The target is a pentapeptide repeat-containing protein from Nitrospinaceae.

Target sequence: MTVPGETQRQRAEANKSGLQKANLLGHDLRGADLEEADLSQANLRKSKLDGANLKRARLSGAALSTADLSGADLTGADLTQAELIGTRLQQARLCNATLHRATLSKADLTGADLTGADLSQVINLTCAQLASARVDKTTRLPDYIRLDWLTDTEFKCRDNKRRLDEP

Starting nanobody, numbered sequentially along the chain: QVQLQESGGGLVQAGGSLRLSCAASGSISSNNIMGWYRQAPGKQRELVAHSYTYGGAVYADSVKGRFTISRDNAKNTVYLQMNSLKPEDTAVYYCNAKVFRPGKPSENYWGQGTQVTVSS

Folding the sequences together gives this model.
Amino acid sequence: MTVPGETQRQRAEANKSGLQKANLLGHDLRGADLEEADLSQANLRKSKLDGANLKRARLSGAALSTADLSGADLTGADLTQAELIGTRLQQARLCNATLHRATLSKADLTGADLTGADLSQVINLTCAQLASARVDKTTRLPDYIRLDWLTDTEFKCRDNKRRLDEP
Amino acid sequence: QVQLQESGGGLVQAGGSLRLSCAASGSISSNNIMGWYRQAPGKQRELVAHSYTYGGAVYADSVKGRFTISRDNAKNTVYLQMNSLKPEDTAVYYCNAKVFRPGKPSENYWGQGTQVTVSS
């Protein structure tokens, strides 16, 4: 389904139901319409996905390390076991997204909306990351994170787990 | 097409305060990051603060504790409250909006700048 002169964004959009295991390393997918796309196990490392529509996309097992997802809409997306190491997620919408067992080491969650997100068993989440994002009482957290709510919007965060790379 | 209109600059003595505002008009989407940069003569433009639609802010280390960014999403307006001003804060302050749109790369828009001068 390749069309001559087609951009990487246009090609991905045209094939969005069949991008499982696709090699999209470093691809320019800015603003792409990938709603409900099947990107499971895709290689999206270093890709530019800022402003992309990924609502309800399947991203289970996807490699997203160092990708730019700033301002992307990941509402309801499945990021189970995704690798999000150093991923830019500033102002991403992650409302009701599933990040079960995802790795968030060094991901930038500043201004991201995590309301309703399932972060249970997320690997290497920090209190600093949570303090920079929008979180509410519906956000599910891994067992090593505890929030003590002071108001509906303010909390104290405690990290009770040794991280994989710390004594 | 987005237009950014800044106001509130001027001359102030060290230790004083100023409040900058920046109103965005035109085709601005609700998915945006608005903030302030500044540029002193002979220096590179530097980030001062960002404000995010869903809440939260980022500040340069040099202004933390003295400057506060806030926004009114209904008016697409961002404000910078600058307290305890120092001569080193003298610069042209630029409003910036990074706007995310379906089907397009993100876009950056800049205001014309407003001069802030802090006298010793």

None of these binders has been made or tested, so every structure and binding effect is a prediction.

What does Y52Q do in the nanobody's CDR2?

The modelled interface deteriorates. In the parent, the best design so far, Y52 rests against target Q91, T110 and G111. The mutant has no reliable pose, but glutamine probably cannot replace the ring's broad surface.

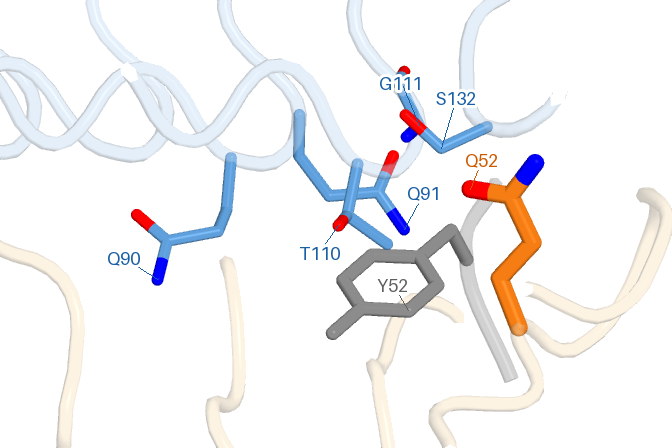
Y52Q near target Q91, T110 and G111, with the old side chain gray, the new one orange and target residues blue. Here and below, any dashes link polar atoms that lie close in one sampled model; the text counts only contacts that most of the models share.

How does I33L, in CDR1, compare with the parent?

Here the modelled interface deteriorates. Binder I33 lies against target Q91, and the leucine design cannot be placed with confidence. Both residues are hydrophobic and equal in size, so the position of the branch may matter.

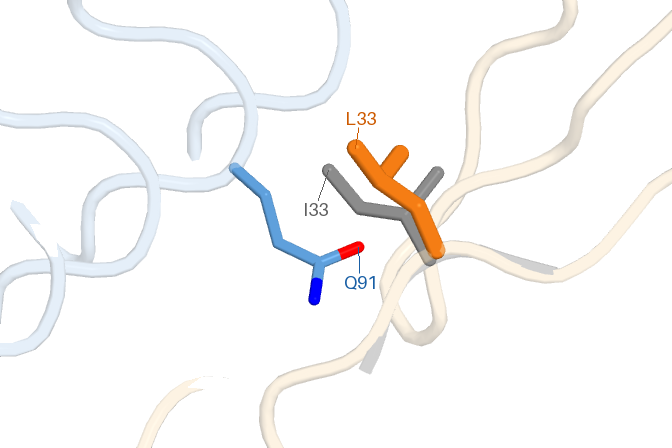
I33L beside target Q91, with the variant laid onto the parent's pose.

What follows from Y54F+P102T, in CDR2 and CDR3?

The modelled interface improves, and this design becomes the parent. Binder F54 still meets target Q91 and R93, but lacks the tyrosine's hydrogen bond to R93 and its packing against D113. Binder T102 grazes target G31, as proline did, and also N53. These contacts do not explain the gain, and neither mutation can be credited alone.

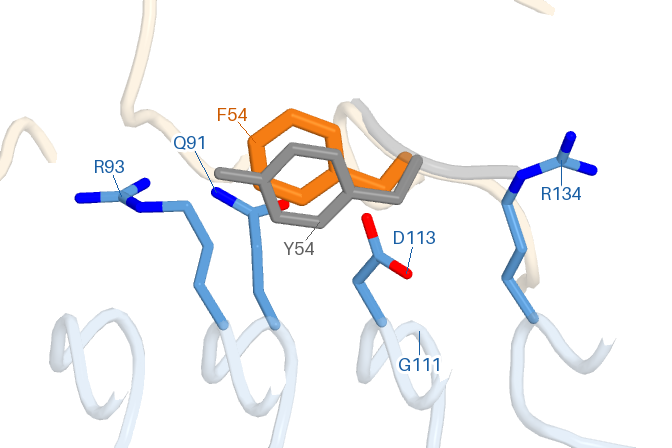
Y54F among target Q91, R93, D113 and R134.

What happens with F54E?

The modelled interface deteriorates sharply, and no dependable pose emerges. The binder's ring lay against target Q91 and R93. Glutamate might seem a good partner for arginine, but it gives up aromatic packing and may be repelled by nearby target D113.

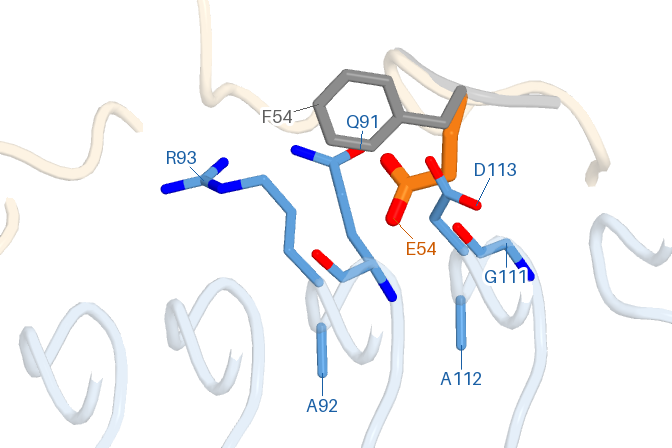
F54E near target Q91, R93 and D113, with the variant laid onto the parent's pose.

What is the effect of G56K in CDR2?

With lysine, the modelled interface improves, and the mutation is carried forward. Neither residue makes a lasting target contact, so the cause is unclear. Elsewhere, binder I33 regains contact with target Q91, although binder K98 also comes near the like-charged target R88.

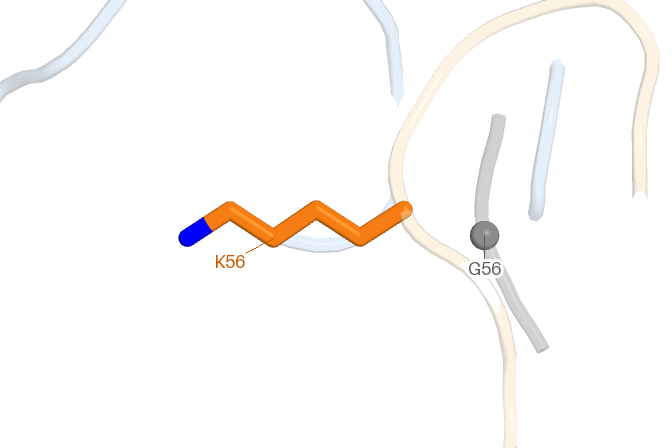
G56K, with no target residue close enough to draw.

How does the design respond to S106V in CDR3?

Its modelled interface deteriorates. Binder S106 hydrogen-bonds to target D50, whereas valine only brushes it, and binder F100 loses its contact with D50 too. A hydrophobic side chain probably leaves this carboxylate short of a partner.

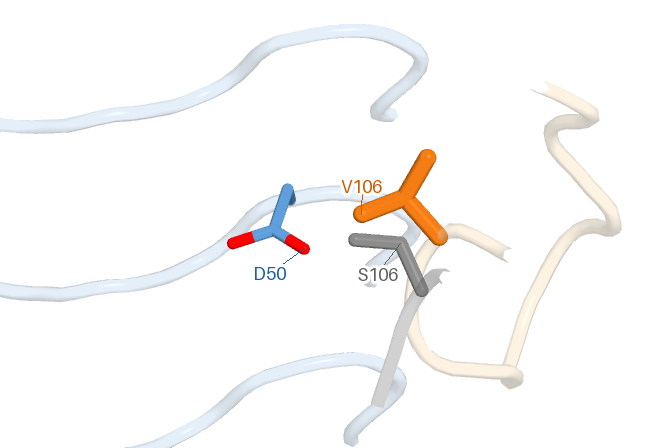
S106V beside target D50.

What comes of Y52R+F54Y?

The modelled interface deteriorates greatly. Binder R52 keeps tyrosine's contact with target T110 but not G111. In this parent, F54 spans target R93, G111, A112, D113 and R134; Y54 retains only G111 and R134, adding a hydrogen bond to the latter. The backbones of binder N32 and T53 also lose their hydrogen bonds to target Q91. That loss may matter, though the two mutations' effects cannot be separated.

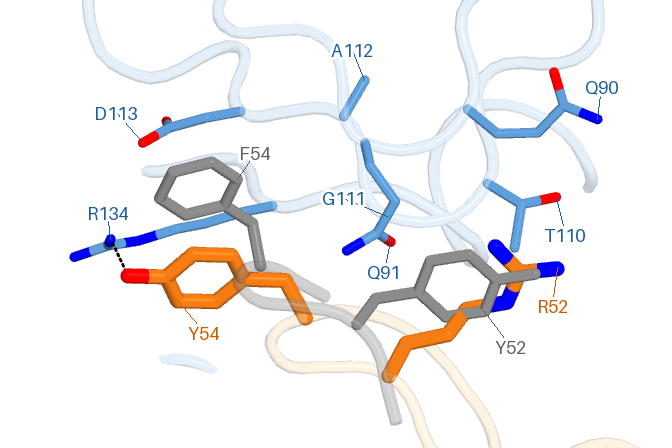
Y52R+F54Y near target Q91, T110, G111 and R134.

How does G55P+F100A, in CDR2 and CDR3, fare?

The modelled interface deteriorates severely, leaving the pose uncertain. In the parent, binder G55 skims target S132 and R134, while F100 covers target D50, G51, S70 and G71. Proline could strain the loop and alanine removes a large contact surface, so either or both may be responsible.

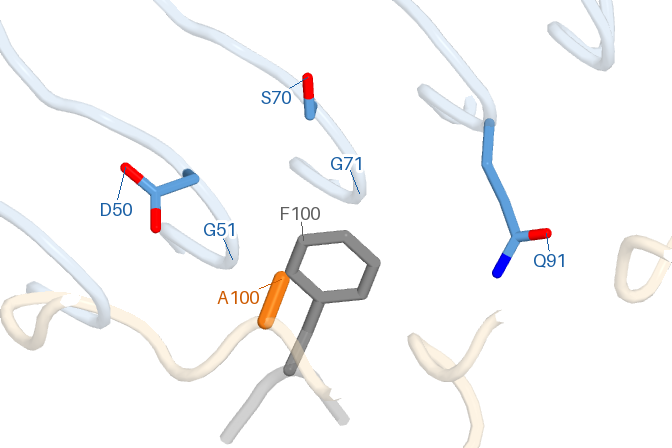
F100A near target D50, G51, S70 and G71, with the variant laid onto the parent's pose.

What does K56N do?

The modelled interface holds about level, so the parent keeps lysine. Unlike K56, which has no stable contact, binder N56 lies against target S132 and hydrogen-bonds to the backbone of A131 and S132. The new bonds may merely repay the cost of displacing water, or be offset as binder F54 leaves target R93.

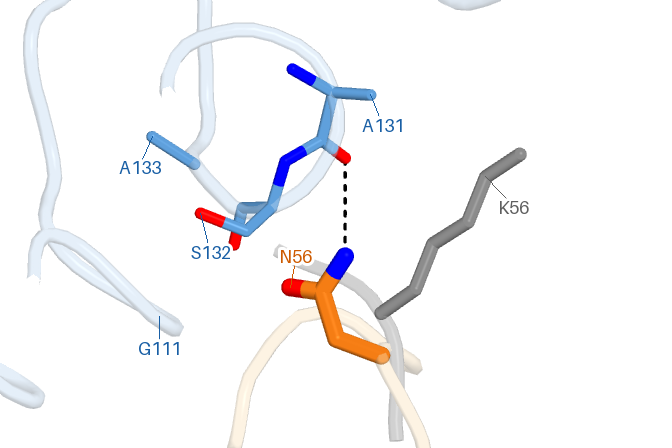
K56N beside target A131 and S132.

What is the result of F100H?

The modelled interface deteriorates. The pose shifts, and binder H100 keeps target S70 and G71, loses D50 and G51, and reaches Q91. The backbone hydrogen bond from binder G103 moves from target G31 to G51. Histidine's smaller, more polar ring probably covers this glycine-rich surface less well than phenylalanine.

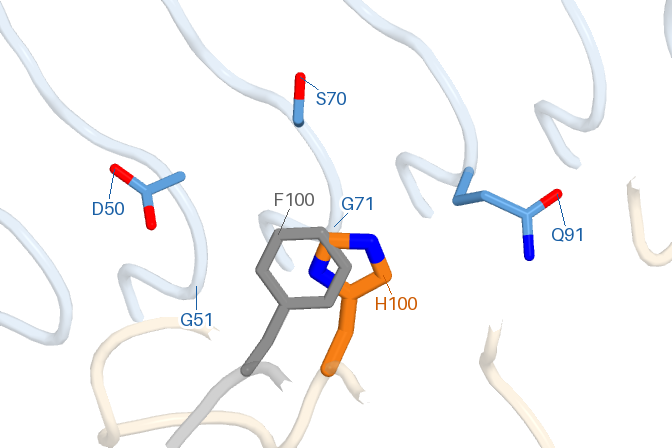
F100H near target D50, G51, S70, G71 and Q91.

How does Y52N turn out?

The modelled interface deteriorates markedly. Binder N52 touches and hydrogen-bonds to target Q91, but gives up tyrosine's packing on T110 and G111. The nanobody shifts, and its N32 and T53 lose their backbone bonds to Q91. Together with the glutamine and arginine designs, this suggests that the ring helps seat CDR2.

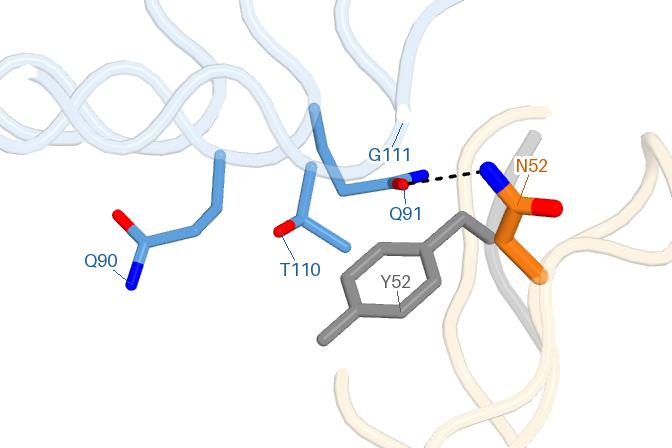
Y52N near target Q91, T110 and G111.

What changes with N32D in CDR1?

With aspartate, the modelled interface deteriorates. Binder N32 hydrogen-bonds through its backbone to target Q91, which D32 scarcely reaches, and neighbouring N31 loses its bond to target G71. Because the bond lost at 32 belongs to the backbone, the new charge may act indirectly, by repositioning the loop.

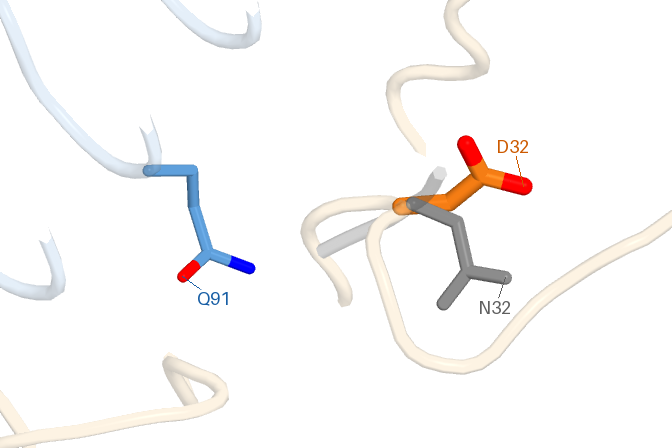
N32D beside target Q91.

What happens when T102P restores the starting residue?

The modelled interface deteriorates. Binder T102 lightly touches target G31, while proline has no consistent contact. So small a contact explains little, and proline may instead restrict the shape of CDR3. This reversal suggests that threonine contributed to the earlier gain from Y54F+P102T.

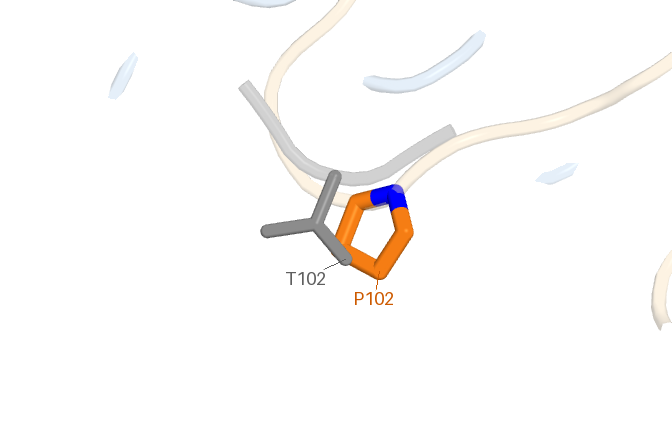
T102P, with the old binder laid onto the new pose and no target residue close enough to draw.

What does S106G do?

The modelled interface is essentially unchanged, and the parent retains serine. Binder G106 hydrogen-bonds to target D50 through its backbone, in place of serine's bond. Since valine made no such bond and fared worse, the bond seems to matter more than which atom supplies it.

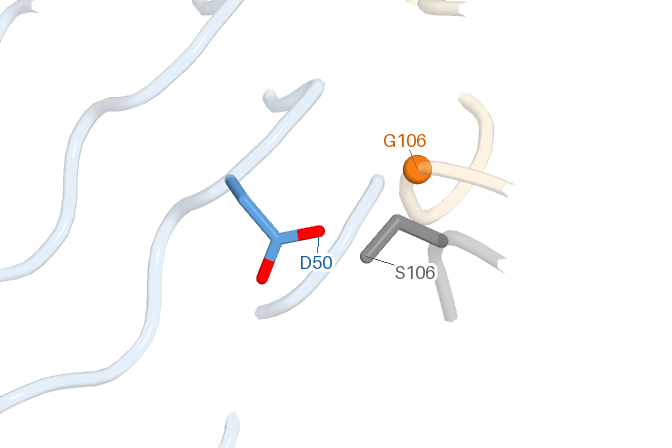
S106G beside target D50.

How does K56Y compare with the parent?

The modelled interface improves, and tyrosine is kept. Where lysine had no settled contact, binder Y56 lies against target T110, A131 and S132. The pose shifts, with binder Y52 and F100 both reaching target Q91. Similar contacts with Q91 appear with K56N, which brings no gain, so the ring's broader packing is the likelier explanation.

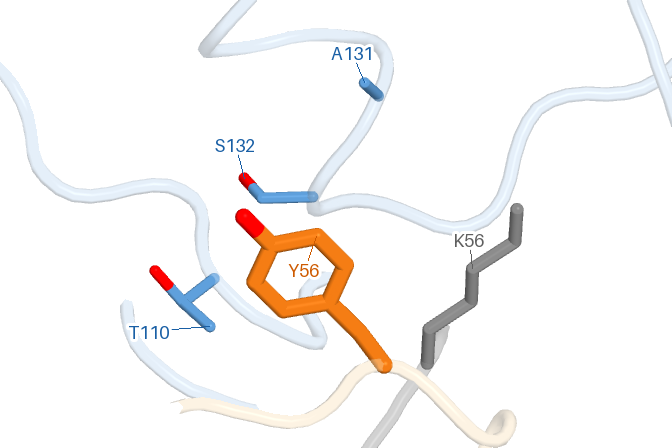
K56Y against target T110, A131 and S132.

This design is the best overall, carrying Y54F+G56Y+P102T relative to the start. Its modelled interface is greatly improved over the starting nanobody's, and its pose is predicted with confidence.

Final sequence: QVQLQESGGGLVQAGGSLRLSCAASGSISSNNIMGWYRQAPGKQRELVAHSYTFGYAVYADSVKGRFTISRDNAKNTVYLQMNSLKPEDTAVYYCNAKVFRTGKPSENYWGQGTQVTVSS

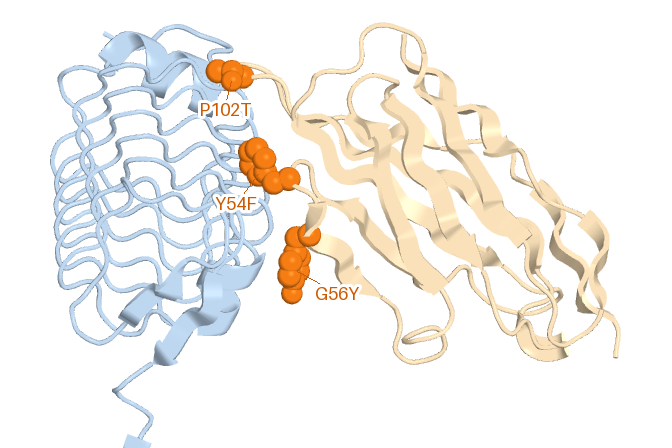
The whole final complex, with the target pale blue, the binder pale orange and the side chains that differ from the start as orange spheres.

So what does this target want from a binder? The predictions favor an interface centred on target Q91, which is hydrogen-bonded by binder N31, N32 and T53 and flanked by I33, Y52 and F100. Around it they favor aromatic side chains: binder Y52 on target T110 and G111, F54 on D113 and R134, Y56 on T110, A131 and S132, and F100 on S70 and G71. Phenylalanine at 54 was never compared with tyrosine in isolation. In CDR3, they favor threonine at 102, which ends up against target N53 and D73, and serine or glycine at 106 to hydrogen-bond with target D50.

The predictions argue against trading the binder's rings at 52, 54 and 100 for polar or charged side chains, and against aspartate at 32, leucine at 33, proline at 102 and valine at 106. A new hydrogen bond alone does not ensure better predicted binding, especially if it costs aromatic packing or the backbone bonds to target Q91.